The surface that this binder covered, on a carboxylesterase from Asteroideae, was largely hydrophobic: a beta strand, the loops at its ends, and helices on either side. The binder was a miniprotein of 67 residues. All structures and binding outcomes described here were computed, and none was measured.

The target sequence: MDPSHDHIIKEIPGLIRLYKNDCYQKLGGTDTVPASTDPTIGVQSKDVVISPDTPLSARLYILKTANSNLRKLPLLVFYHGGAFIIDTAASPICHNILNLVASESNVVIVSVDYRTAPDHPVPTCFQDPWDAIKWVALHATGNGPEPWLN

The starting binder: MSPFVFTFVRRDEDSPWEPPTEEQVRRVLRIARRYLGDDVPLYKIRFPRDLSRASIAAFDGGFPVDL

In the starting model, the binder's first strand paired with the target's, with V5, T7 and V9 making backbone hydrogen bonds to target Y79, V77 and L75. The binder's first helix lay against the target helix carrying I97, L100 and V101, while its later strands and loops reached target W130 and A137. Each mutant was made from, and compared with, the parent sequence, meaning the best design up to that point.

P16V, in the loop after the binder's first strand, came out ahead in the prediction. The proline had rested against target R71 and A140. Valine touched A140, T141 and G142 and formed a backbone hydrogen bond with A140. Proline lacks an amide hydrogen and restricts the backbone, so replacing it probably let the loop pair with the target. V16 entered the parent sequence.

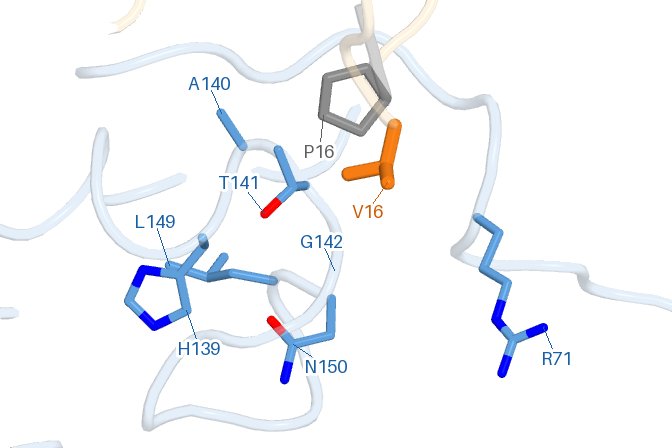
P16V near target R71, A140, T141 and G142, with the old side chain in gray, the new one in orange and target residues in blue. In every panel, a dashed line is a polar contact in that particular model; the discussion ignores those that don't recur across predictions.

V5A+F6L+I31V scored far below the parent sequence. A5 kept its backbone bond to target Y79, and V31, in the binder's helix, still met target L100, V101 and E104. On the strand, L6 retained target L76 and F78 but fell short of L98. All three side chains had shrunk, which may have loosened the packing, though no single edit could be blamed.

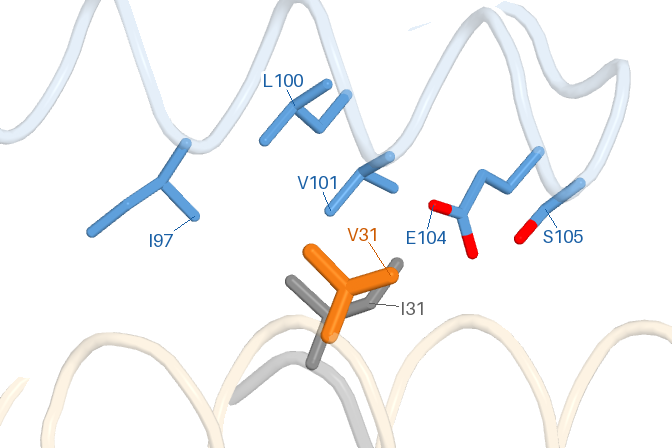
I31V beside target I97, L100, V101 and E104.

With P20M+I31W+R49S, the design was much less likely to bind, by the model. Binder P20 had lain against target P74 and I31 against the target helix, while R49, in a loop, had no steady partner. The mutant could not be placed on the target with confidence, leaving no new contacts to interpret.

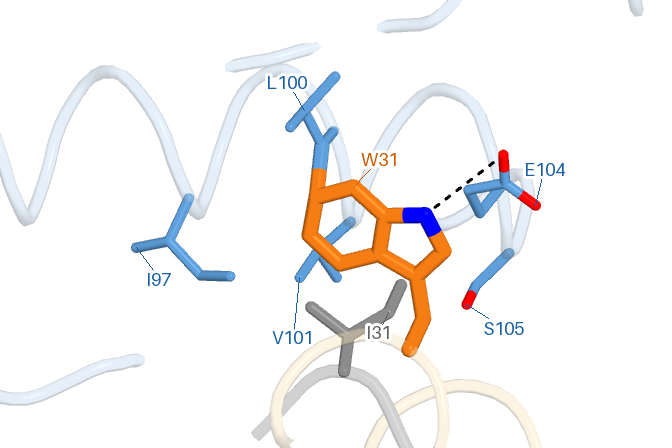
I31W with target L100, V101 and E104.

S2G+F6Y+P19G came out far behind in the prediction. Loop positions 2 and 19 only grazed the target before and after. Y6 kept target L76 but lost F78 and L98, and binder E18 lost a backbone bond to target L73. A hydroxyl may have been unwelcome among those nonpolar side chains, although two glycines could also have made the loops too flexible.

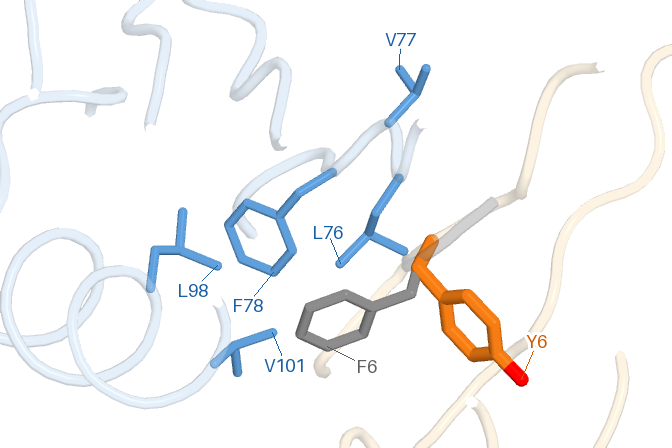
F6Y among target L76, F78, L98 and V101.

The mutant F4T+F6W+L51D was expected to be a weaker binder. W6 kept the phenylalanine's partners and added target V101. T4 hydrogen-bonded to the backbone of target G81 but gave up packing against H80 and G81, and D51 let go of target K134 and A137. The loss of two hydrophobic loop residues plausibly outweighed anything the larger ring offered.

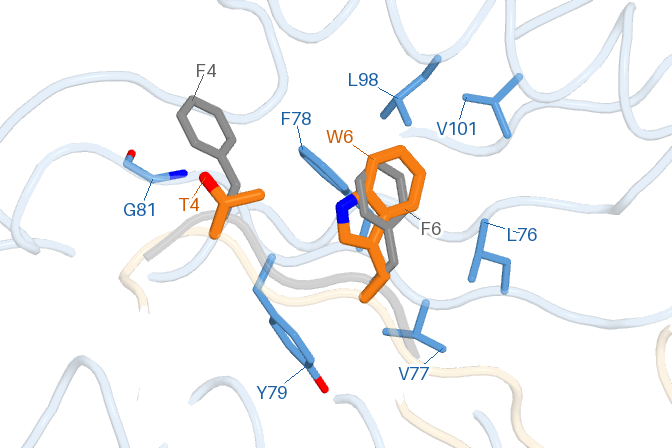
F6W and F4T with target L76, F78, G81, L98 and V101.

P20M on its own scored far below the parent sequence. Methionine still touched target P74, but the binder shifted: its F6 lost target L98, and its F8 lost P74 and V107. The rigid proline probably shaped the loop between strand and helix in a way that kept those rings seated. This edit could have been enough to account for the earlier result with P20M+I31W+R49S.

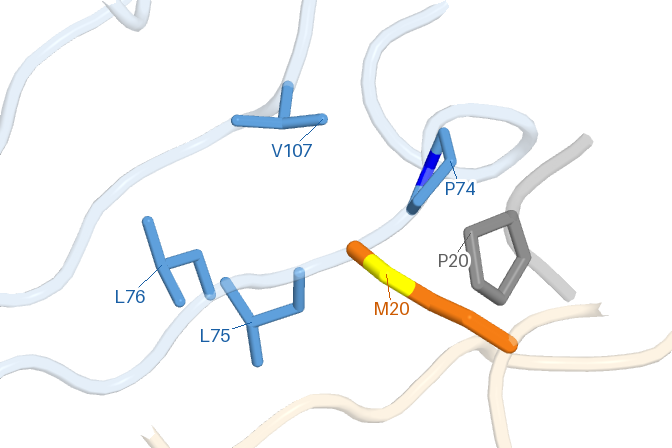
P20M near target P74, L75, L76 and V107.

V5E made the design much less likely to bind, by the model. Valine had paired with the backbone of target Y79 and packed against that residue, whereas the mutant had no reliable placement. Glutamate is charged and favors strands less than valine does, so it may have disturbed both packing and pairing.

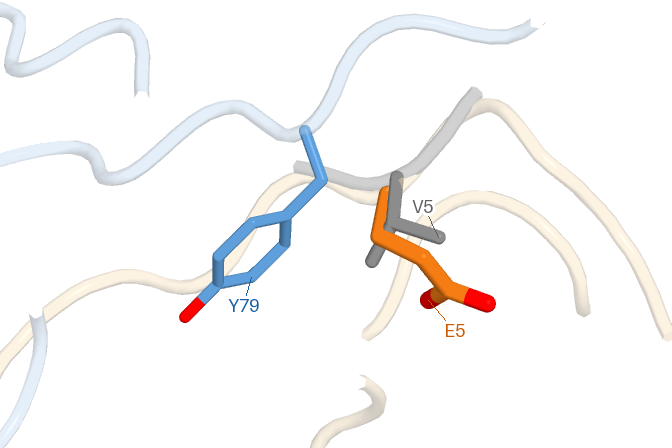
V5E beside target Y79.

P3Y+F8Y+R11M came out behind in the prediction. Y3, in the opening loop, gained a backbone bond to target G81, and M11 leaned on target A140 as arginine had. On the strand, Y8 held target P74 and L76 but lost V107. Its hydroxyl may have suited that nonpolar corner poorly, but the edits were not separated.

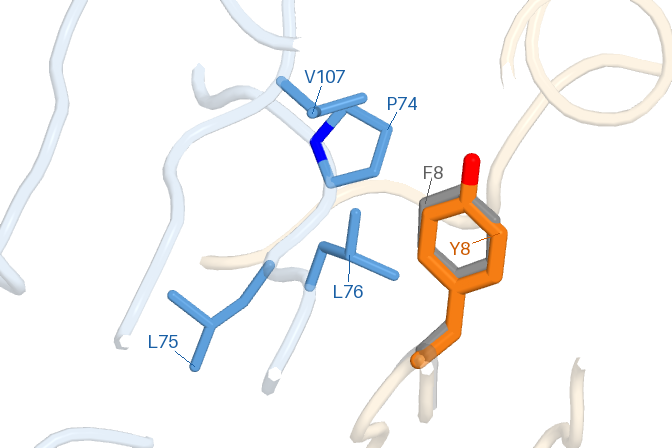
F8Y with target P74, L76 and V107.

P19N scored below the parent sequence. Both proline and asparagine merely brushed target P74, and neighboring binder E18 gained a contact with it. The contacts did not explain the result; lost stiffness in the loop was one possibility.

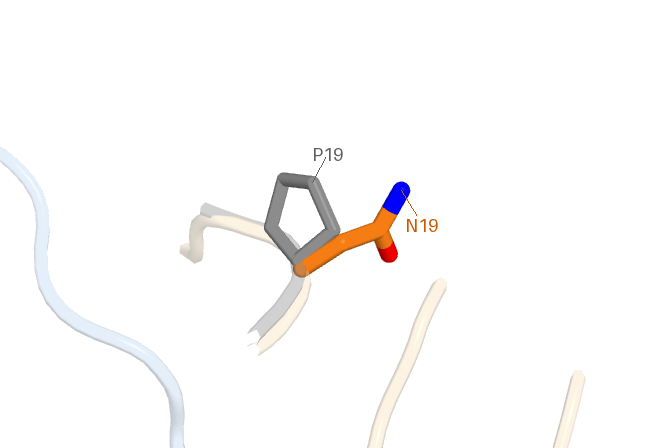
P19N, with no target residue near enough to draw.

W17Y was expected to give a weaker binder. From its loop, tryptophan had spanned target L75, V136, H139 and A140. Tyrosine kept L75, H139 and a hydrogen bond to the backbone of target L149, but lost V136 and A140, and binder E18 lost its bond to target L73. The smaller ring apparently bridged the target's strand and helix less fully.

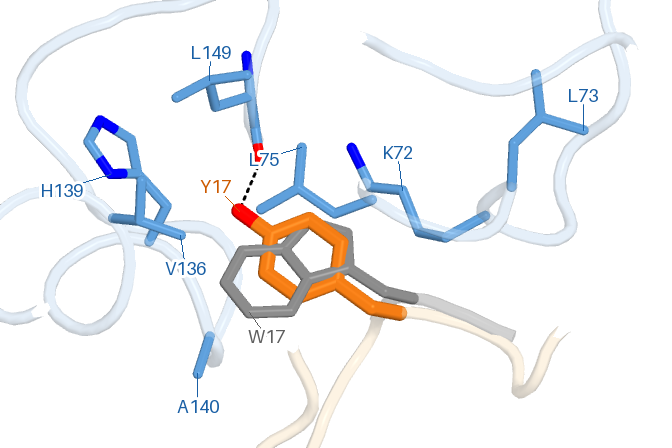
W17Y among target L75, V136, H139, A140 and L149.

For F4V+R11Q+I31Y, the prediction put the mutant far behind. V4 retained only target F78, and Q11 made just glancing contact with target A137 and A140. Y31 kept the isoleucine's partners, but binder L36 lost target I93 and I97, and binder F6 lost L98. The bulky tyrosine might have wedged the helices apart, although the missing ring at position 4 could have mattered as much.

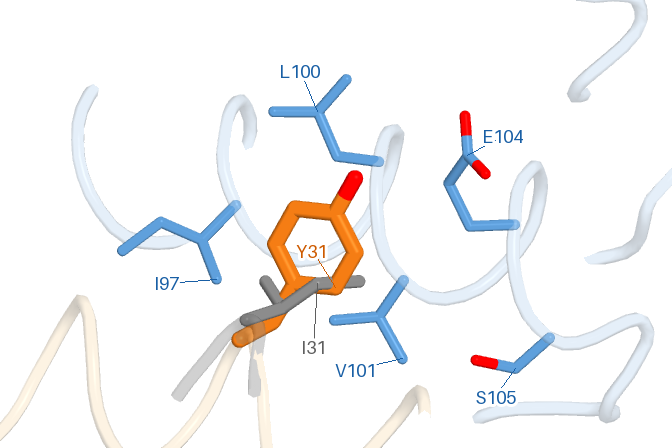
I31Y beside target I97, L100, V101 and E104.

T7Y+E18P+S55T scored above the parent sequence. Y7 preserved the strand's backbone bond to target V77 and added packing against Y79 and I133, which threonine had not provided. P18 gave up the backbone bond to target L73 but lay along K72, L73 and P74. Position 55, in the third strand, had no steady contact either way. Added aromatic packing and a stiffer loop were both plausible contributors, and all three edits were carried forward.

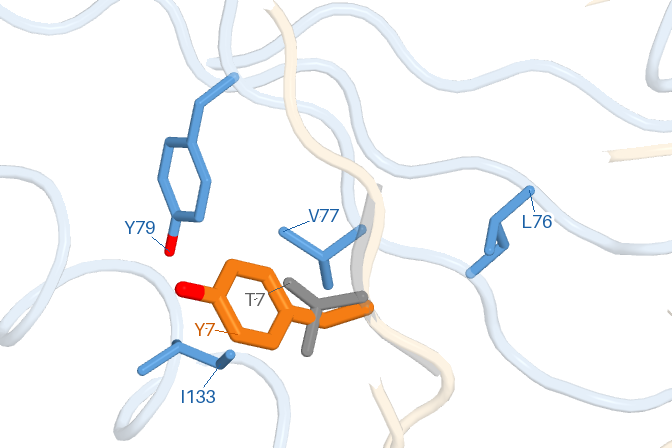
T7Y with target V77, Y79 and I133.

P3E+F8D+A54L was less likely to bind than the new parent sequence, by the model. D8 lost the phenylalanine's hold on target P74, L76 and V107, and L54 lost the alanine's contact with target W130. The binder shifted, with E3 making a backbone bond to target Y79. Putting a charge at a hydrophobic site was a likely cause, though it was not tested alone.

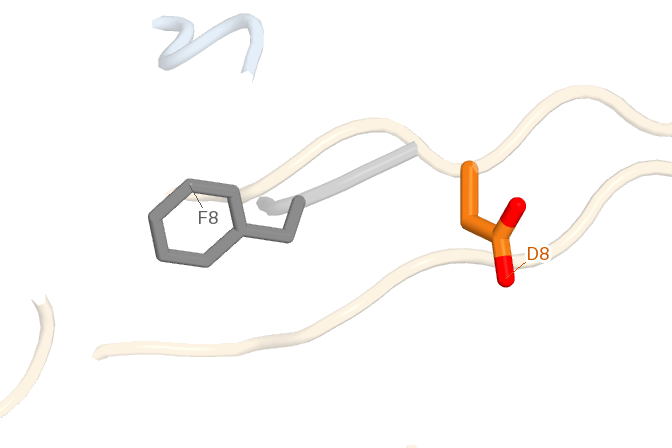
F8D, with the old binder laid onto the new pose and no target residue near enough to draw.

R11N, on the first strand, came out behind in the prediction. Asparagine still touched target A140 but lacked the arginine's hydrogen bond to the backbone of A137. Binder F47 also lost target W130, and binder L51 traded target L138 for A137. The longer reach of arginine seemed to suit this position better.

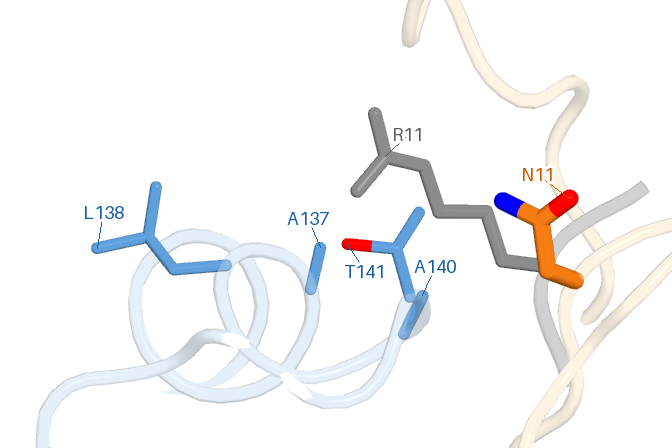
R11N near target A137, L138, A140 and T141.

The mutant I45L+A54F+F63E was expected to be a stronger binder. Alanine at loop position 54 had touched only target W130, while phenylalanine covered W130, I133 and A137, along one face of a helix. L45, on the second strand, kept target I133, and position 63 had no steady contact before or after. Binder F47 moved from target W130 to A140, and R11 lost its bond to A137, so that bond was apparently dispensable. The contacts pointed to the new ring without isolating it, and all three edits joined the parent sequence.

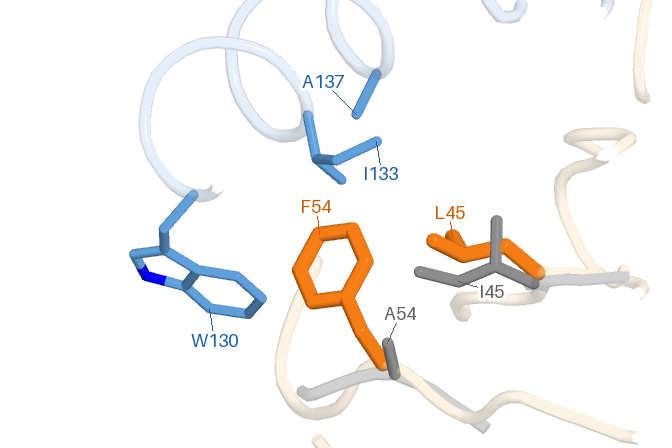
A54F and I45L with target W130, I133 and A137.

F54Q scored far below that parent sequence. Glutamine kept none of the ring's contacts with target W130, I133 and A137, and binder F47 exchanged target A140 for I133. As a single edit, it showed that the prediction depended on position 54, probably because a flexible polar side chain could not replace a ring on this hydrophobic face.

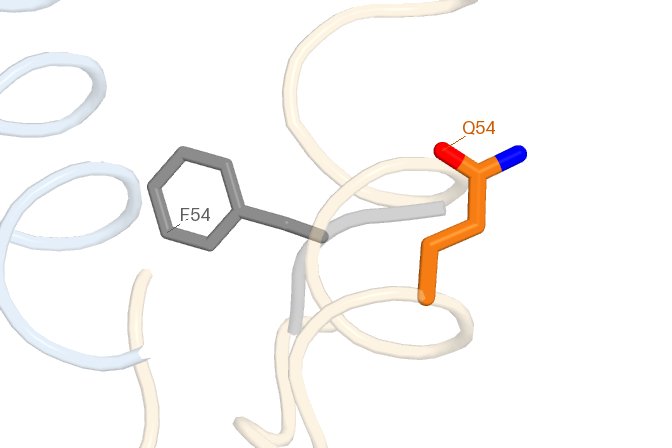
F54Q, with the old binder superimposed on the new pose and no target residue within drawing distance.

The best design overall was therefore the one carrying T7Y+P16V+E18P+I45L+A54F+S55T+F63E. It came out far ahead of the start in the prediction, and its interface was modelled with confidence.

Its sequence: MSPFVFYFVRRDEDSVWPPPTEEQVRRVLRIARRYLGDDVPLYKLRFPRDLSRFTIAAFDGGEPVDL

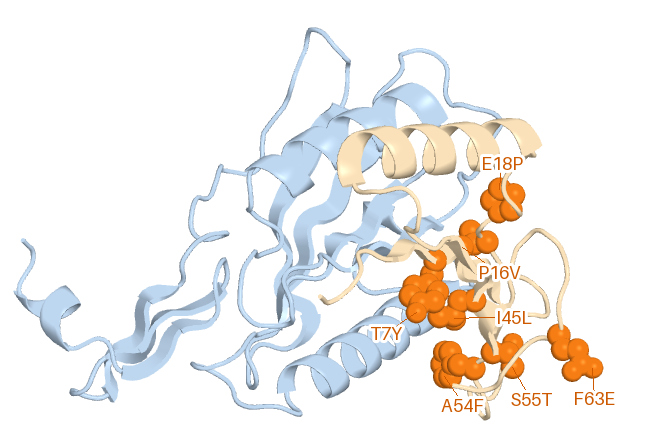
The whole final complex, with the target in pale blue, the binder in pale orange and side chains that differ from the start as orange spheres.

What the predictions favored was a binder strand paired through positions 5, 7 and 9 with target Y79, V77 and L75, with hydrophobic side chains on both faces. On one face, binder F4, F6 and F8 covered target F78, L76, L98 and V107, next to I31, Y35 and L36 against the target helix. On the other, binder V5 and Y7 met target Y79, W17 bridged L75 and V136, and F54 lay along W130, I133 and A137. The preferred design also had a long arginine at 11, a residue able to make a backbone hydrogen bond at 16, and prolines at 18, 19 and 20.

The clearest things to avoid, from single edits, were glutamate at binder position 5, asparagine at 11, a smaller ring at 17, glutamine at 54, and loss of the proline at 19 or 20. With less certainty, because the edits came in groups, the predictions also disfavored smaller residues at 4, replacements for phenylalanine at 6 and 8, and either shrinking or enlarging the isoleucine at 31.